# Mutating an antibody Fv against a DUF5615 family PIN-like protein

The starting design was an antibody Fv, a heavy and a light variable domain, with no settled way of sitting on its target, a DUF5615 family PIN-like protein from Bacteroidota. Every structure and binding outcome here was computed, and none was measured.

Target sequence: MKILFDQNISFRLVNRVKDIFPLAHQVREVGIENFSDREIWLYAQKENYIIVTFDSDFYDFSVIWGQPPKIILIKSFNQTSDNIEGLLRKHLKTIHAFSEDEELACLEIIDRASKK

Starting design: VH: DVQLQESGPSLVKPSQTLSLTCSVTGDSITSEDWSWIRKFPGNRLEYMGYVDKLGSPYYNPSLKSRISITRDTSKNQYYLDLNSVTTEDTATYYCANELEDYWGQGTLVTVSA VL: DIVLTQSPATLSVTPGNSVSLSCRASQSVYNELHWYQQKSHESPRLLIKAASYRNSGIPSRFSGSGSGTDFTLSINSVETEDFGMYFCQQAFGDISTFGGGTKLEIK

The two are predicted to dock like this:
Amino acid sequence: MKILFDQNISFRLVNRVKDIFPLAHQVREVGIENFSDREIWLYAQKENYIIVTFDSDFYDFSVIWGQPPKIILIKSFNQTSDNIEGLLRKHLKTIHAFSEDEELACLEIIDRASKK
Amino acid sequence: DVQLQESGPSLVKPSQTLSLTCSVTGDSITSEDWSWIRKFPGNRLEYMGYVDKLGSPYYNPSLKSRISITRDTSKNQYYLDLNSVTTEDTATYYCANELEDYWGQGTLVTVSA
Amino acid sequence: DIVLTQSPATLSVTPGNSVSLSCRASQSVYNELHWYQQKSHESPRLLIKAASYRNSGIPSRFSGSGSGTDFTLSINSVETEDFGMYFCQQAFGDISTFGGGTKLEIK
């Protein structure tokens, strides 16, 4: 599956998850960091990306226009790269199942734990 | 109880290659990213680069033509090679996973004729 | 290349007083900004990660704030053990960079 990380996801995090998402890119890597959210959504649709983001605007787009693209929305108060990597790895099987689902447009990953 | 230990020469002549080893204990070098950082006289830090957990290196653009960071997973070691050194490369060199607060003790390398 | 500018370069303070150290990035690093302390003849140590998260074992008199381009390290009631160098680091880009540092010294 092709993962497109939003512009506020660090390049270091993108590099760290290449073992589980070898086709992952960050919006700056594909030259769309100055695109509106709508334009990023359309790019992901055209290029067959799943968008990973903290931005609920992409959830709203999935409600209005559906898929493609699929959206993974991460909800966490702890946005350190270590914590976000851990969330992605913890839910990897669910993410794979979601990527193959023919109907679901958005997966919410909710982290209720605070960083210790 | 992750520990990092730098080793290598303390004196290198201009135009030679500076080669350092970092020995890592208490964790596998394939589970984290491992960095080289140096402190110049005058207390300025420079991030030199890192090797990621997949073995891919990433380099400071100012050093890219001269630097190589490699690893040997069987020895749990990673390495710095800095080619064509000058006196301006005189610094204390640290191996680190600085984002997890793991640092070697640092090794002073002097580049002098 | 993401440039981090720390100010002031030197800060003289009497123990017991509070101080703020500034780090400004040339472009947004969001929250991927980290603070380190380095005392003479020691390795650096991580104080604050991701702009505002105190590292384990760091005294509560240290706090971090900011996001995007403007970041602050605050030390409430400076102690004699706090004197030394302070550096910010961004870990947002492909390669990290450090600020030029602030020296905290006794007044």

Binder residues carry H: or L: for the heavy or light chain, and target residues have no prefix. Numbering runs sequentially along each chain rather than following an antibody scheme. Each trial was built on, and compared with, the parent: the best design up to that point.

## Trial 1: E to N at position L:32

In the L:N32 variant, the binder's predicted hold on the target was weaker. The mutation removed a negative charge from CDR-L1 and shortened the side chain. Neither design had a reliable pose, so no contact could explain the difference, and the parent stayed.

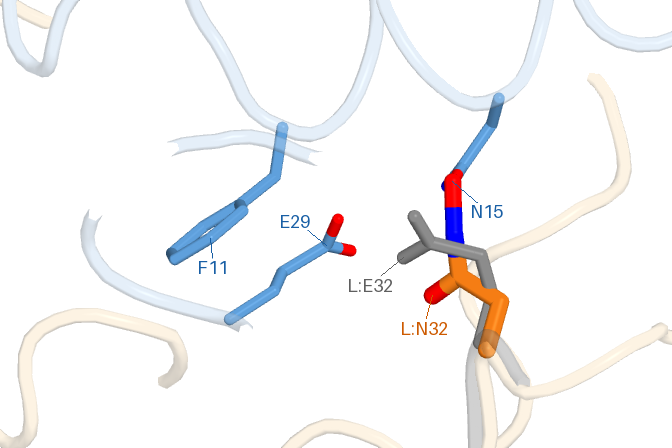
E to N at position L:32 near F11, N15 and E29, with the parent laid onto the variant's pose; close-ups show the old side chain in gray, the new in orange and target residues in blue. The close-ups each come from a single predicted structure, whose polar contacts are dashed; the description keeps to bonds found in a majority of the models.

## Trial 2: Y to Q at position L:30, Y to T at L:53, F to L at L:92

The way I see it, this trio was a loss for predicted binding. Each light-chain CDR gave up an aromatic ring for something smaller. The pose remained uncertain, no single mutation could be blamed, and none was kept.

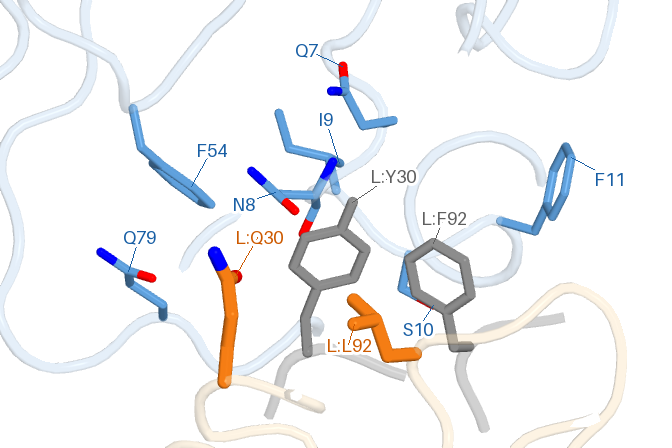
F to L at position L:92 and Y to Q at L:30, with target residues including Q7, N8, S10 and F11.

## Trial 3: E to W at position H:32, K to D at H:53, F to E at L:92

The modelled grip of this variant loosened. CDR-H1 traded an acid for a bulky ring, a CDR-H2 charge was reversed, and CDR-L3 gained an acid. With no trustworthy placement to interpret, the cause stayed unknown. The parent remained.

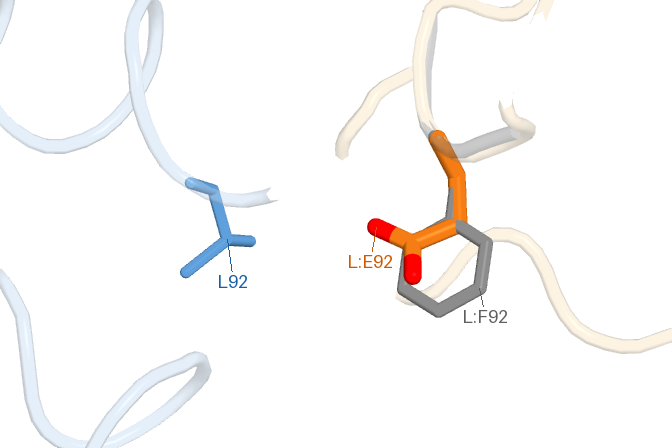
F to E at position L:92 beside the target's own L92, with the parent laid onto the variant's pose.

## Trial 4: L to H at position H:99, F to I at L:92

With these mutations, the predicted hold was about unchanged. A more polar side chain in CDR-H3 and a branched aliphatic one in CDR-L3 left the binder still unplaced, and neither was carried forward.

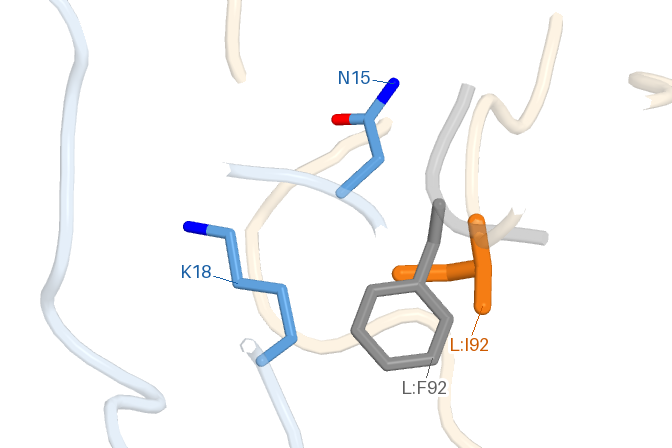
F to I at position L:92 near N15 and K18, with the parent laid onto the variant's pose.

## Trial 5: S to E at position H:35, L to W at H:99, Y to A at L:30

I read this set as a loss for computed binding. It added charge to CDR-H1 and bulk to CDR-H3 while removing a ring from CDR-L1. There were again no dependable contacts to account for the result, and the set was dropped.

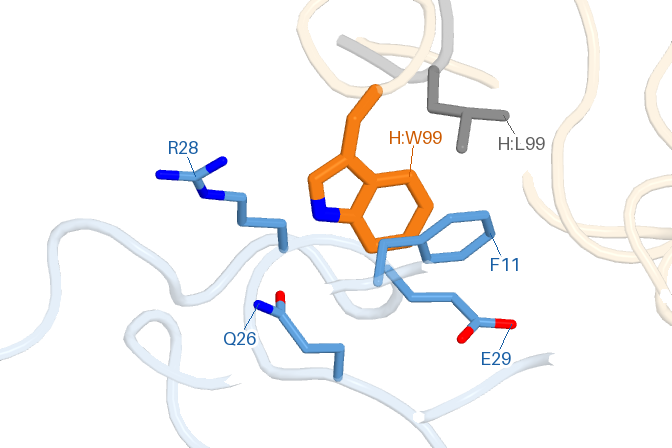
L to W at position H:99 near F11, Q26, R28 and E29, with the parent laid onto the variant's pose.

## Trial 6: E to K at position H:32, A to H at L:91, G to I at L:93

This variant's predicted grip slackened. The mutations flipped a charge in CDR-H1 and enlarged two small CDR-L3 residues. The binding site was too uncertain to say which mattered, so the starting design continued as parent.

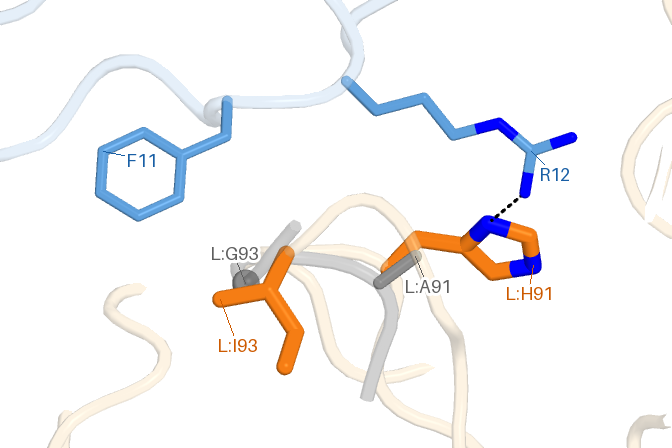
A to H at position L:91 and G to I at L:93, with F11 and R12.

## Trial 7: Y to S at position L:30

In the L:S30 variant, the modelled hold on the target was stronger. The binder now had a credible pose, in which this CDR-L1 serine hydrogen-bonded to the backbone of N8, in a target loop. A short side chain may have let the two loops approach more closely. The variant became the parent.

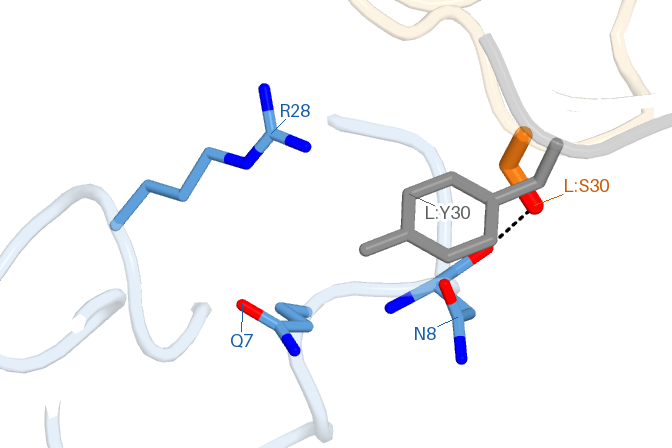
Y to S at position L:30, with Q7, N8 and R28.

## Trial 8: L to F at position H:54, G to L at L:93

To my eye, this pair was a gain for predicted binding. In CDR-H2, H:L54 had rested against K18 and D19, and H:F54 reached R16 as well. A flat ring suits the long carbon stems of lysine and arginine. In CDR-L3, L:G93 had only grazed F11 and R12, whereas L:L93 gave F11 a hydrophobic partner.

Hydrogen bonds also appeared from H:K53 to the R16 backbone, from the L:S28 backbone to R28, and from L:N31 to the Q79 backbone. Both mutations were kept, with the credit undivided.

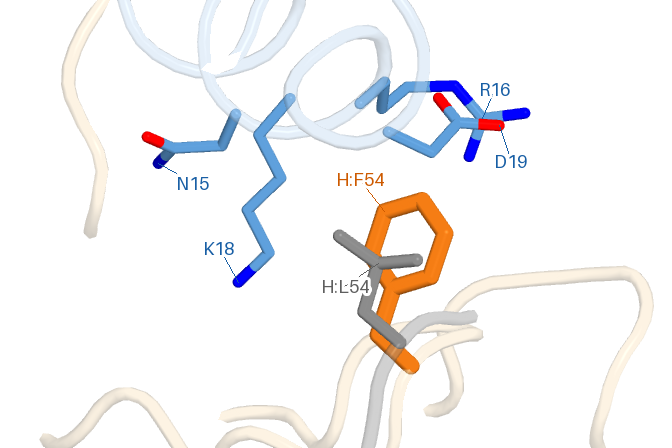
L to F at position H:54, with N15, R16, K18 and D19.

## Trial 9: N to E at position L:31, E to N at L:32

The computed grip of this variant loosened sharply. L:N31 had bonded to the Q79 backbone, but L:E31 merely brushed that residue. L:E32 had lain against S10 and hydrogen-bonded to S81, while the shorter L:N32 only skimmed N8, S10 and S81. The bond from L:S30 to N8 went too.

CDR-L1 seems to have depended on the reach and polar groups of the original pair, though their shares could not be separated. The parent stayed.

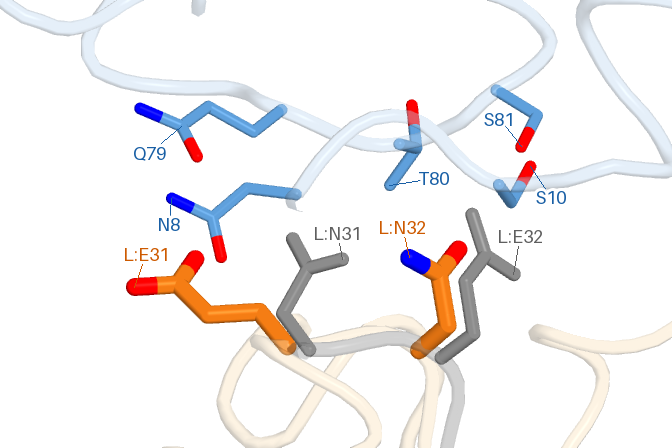
N to E at position L:31 and E to N at L:32, with N8, S10, Q79, T80 and S81.

## Trial 10: S to Y at position L:30

With tyrosine restored, the predicted hold was weaker. L:S30 had touched N8 and bonded to its backbone. L:Y30 leaned on Q7 and N8 and bonded to Q7 instead, while the nearby link from L:S28 to R28 disappeared. The ring found contacts of its own, but its bulk probably displaced the loop. Serine was retained.

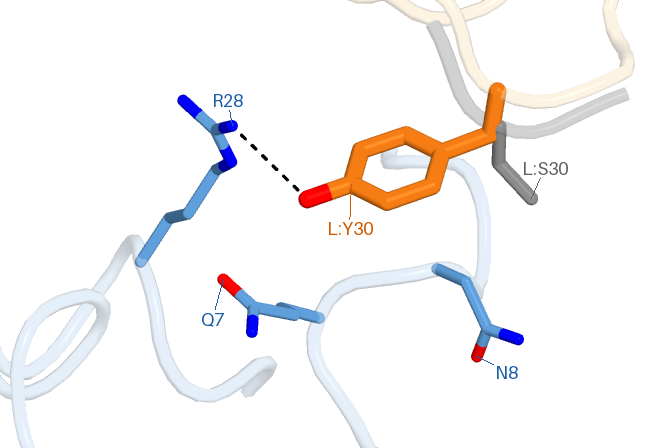
S to Y at position L:30, with Q7, N8 and R28.

## Trial 11: S to D at position H:56, S to G at L:30, Y to N at L:53

As I see it, this combination was a non-event for predicted binding. H:S56 in CDR-H2 had hardly reached K18, but H:D56 formed a salt bridge with it. Framework residue L:K49 also paired with D82.

Meanwhile, L:G30 gave up the serine's contact with N8. L:Y53 in CDR-L2 had covered N78 and T80 and bonded to the F77 backbone, whereas L:N53 just grazed T80. Gains and losses may have cancelled, and nothing was kept.

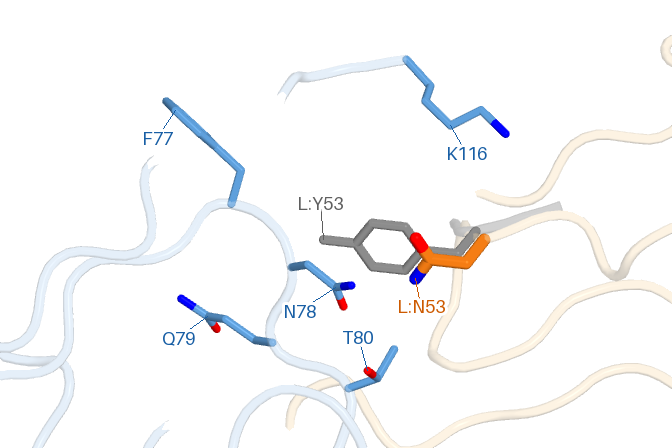
Y to N at position L:53, with F77, N78, T80 and K116.

## Trial 12: E to K at position L:32

The modelled grip of the L:K32 variant loosened greatly. The glutamate had sat against S10 and hydrogen-bonded to S81, and with lysine the binder no longer had a reliable pose at all. Lysine cannot accept a hydrogen bond as a carboxylate does, and it brings positive charge to an already basic face. Together with the asparagine results, this suggested that both length and acidity mattered. L:E32 stayed.

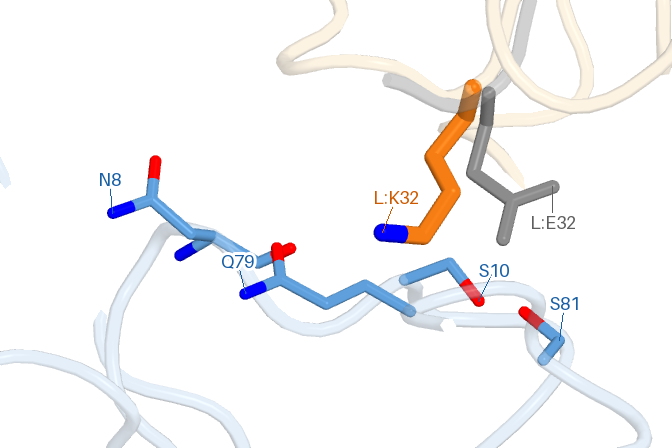
E to K at position L:32 near N8, S10, Q79 and S81, with the variant laid onto the parent's pose.

## Trial 13: S to D at position H:56, F to L at L:92

In this variant, the predicted hold was essentially unchanged. H:D56 again turned a glancing contact with K18 into a salt bridge. L:F92 had packed against S10, F11 and R28. L:L92 lost that packing, but kept the backbone-to-backbone bond with F11 and added one from its backbone to S10.

Elsewhere, H:Y47 replaced H:Y50 against R12, H:Y50 bonded to N15, and H:E98 formed a salt bridge with R12. However, L:S30 and L:N31 lost their bonds to the N8 and Q79 backbones. It looked like an even trade between the chains, and the parent remained.

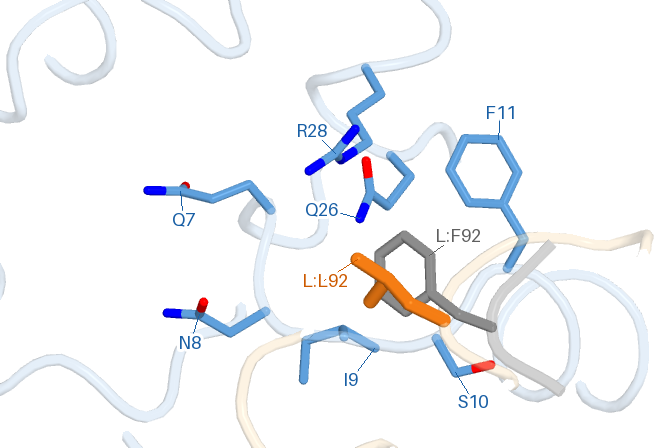
F to L at position L:92, with N8, S10, F11 and R28 among the target residues.

## Trial 14: E to D at position H:98

I take this mutation as a large loss for predicted binding. H:E98 in CDR-H3 had made no consistent contact, while H:D98 formed salt bridges with R12 and R16. H:L99 also settled against D82, and the acidic H:E100 no longer sat close to that like charge.

But R16 lost its salt bridge with H:E32 and its packing with H:F54. The aspartate may have drawn R16 away from better partners, although the contacts do not fully explain so large a drop. The glutamate was retained.

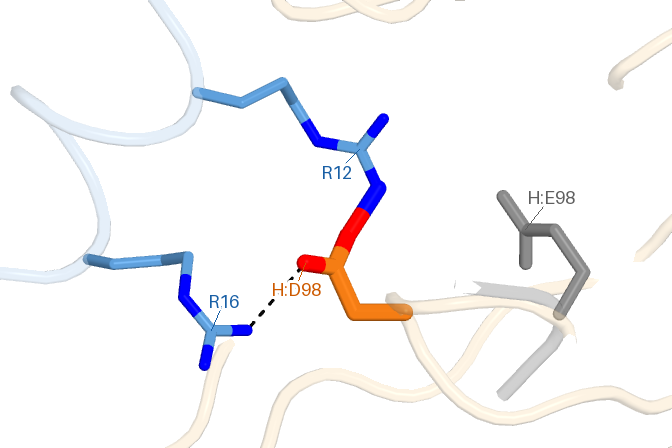
E to D at position H:98 near R12 and R16, with the parent laid onto the variant's pose.

## Trial 15: S to D at position H:56, Y to N at L:53, F to L at L:92

The computed grip neither tightened nor loosened appreciably. H:D56 paired with K18, and L:L92 swapped the ring's packing for contact with N8 while bonding through its backbone to S10 and F11. L:N53 only skimmed F77 and N78, giving up the tyrosine's packing and hydrogen bond.

The shifts around R12, N15 and CDR-L1 repeated those of trial 13, which differed only at L:53, so that tyrosine seemed to contribute little. The parent stayed.

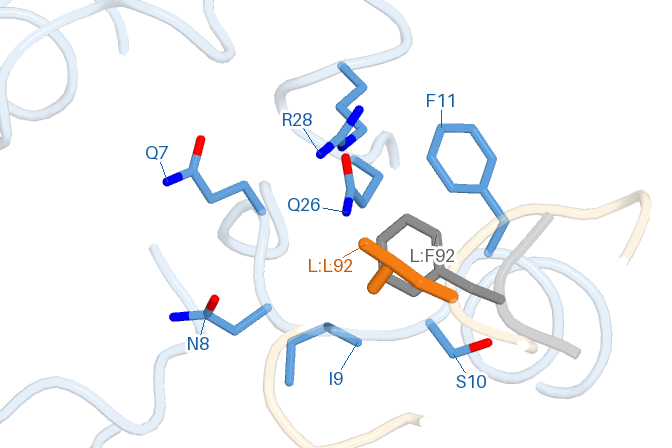
F to L at position L:92, shown with target residues including N8, S10, F11 and R28.

## Trial 16: S to D at position H:56, S to G at L:30, F to L at L:92

In this variant, the binder's predicted hold was stronger. H:D56 bridged to K18, which serine had scarcely reached. L:G30 lost the hydrogen bond to N8 and only brushed it. L:L92 now packed against N8 and R28 in place of S10, F11 and R28, keeping its backbone bond with F11.

H:Y47 and H:E98 engaged R12, and H:Y50 bonded to N15, while L:N31 and L:Y53 lost their bonds to the Q79 and F77 backbones. Only the glycine separated this variant from trial 13, so it tipped the balance in this setting. It may have made room for L:L92, since it brought no net gain in trial 11 alongside L:F92 and L:N53. All three mutations were kept.

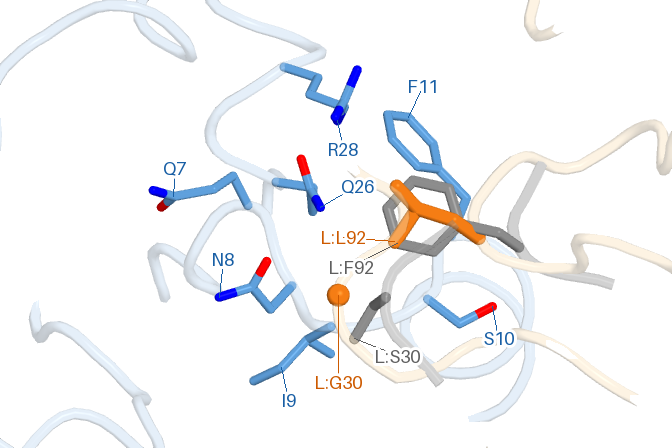
F to L at position L:92 and S to G at L:30, with Q7, N8, F11 and R28 among the target residues.

## The resulting design

The trial 16 variant was the best overall, carrying H:F54, H:D56, L:G30, L:L92 and L:L93. Its predicted binding was far better than the starting design's, though its interface was modelled with only moderate confidence.

Final design: VH: DVQLQESGPSLVKPSQTLSLTCSVTGDSITSEDWSWIRKFPGNRLEYMGYVDKFGDPYYNPSLKSRISITRDTSKNQYYLDLNSVTTEDTATYYCANELEDYWGQGTLVTVSA VL: DIVLTQSPATLSVTPGNSVSLSCRASQSVGNELHWYQQKSHESPRLLIKAASYRNSGIPSRFSGSGSGTDFTLSINSVETEDFGMYFCQQALLDISTFGGGTKLEIK

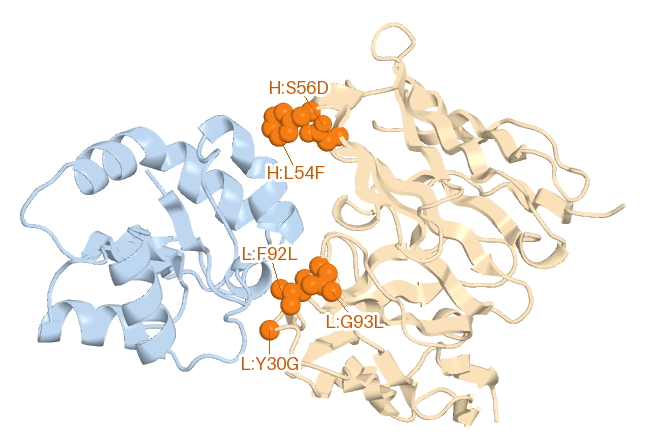
The whole final complex, with the target in pale blue, the binder in pale orange and side chains that differ from the start as orange spheres.

## What this target wants

The predictions favor acids and aromatic rings along the target's basic helical stretch. H:E32 and H:D33 paired with R16, H:D52 and H:D56 with K18, and H:E98 with R12. H:Y47 met R12, H:Y50 and H:Y58 met N15, and H:F54 covered R16, K18 and D19.

On the light chain, they favor a very small residue at L:30 beside N8, asparagine at L:31 for Q79, and glutamate at L:32 for S10 and S81. CDR-L3 gripped S10, F11 and R12 through backbone hydrogen bonds, with leucine at L:93 against F11 and leucine at L:92 favored when L:30 was glycine. L:53 was more forgiving.

They disfavor tyrosine at L:30, asparagine or lysine at L:32, and aspartate at H:98. New salt bridges alone did not ensure better predicted binding, so each is best judged together with the contacts it displaces.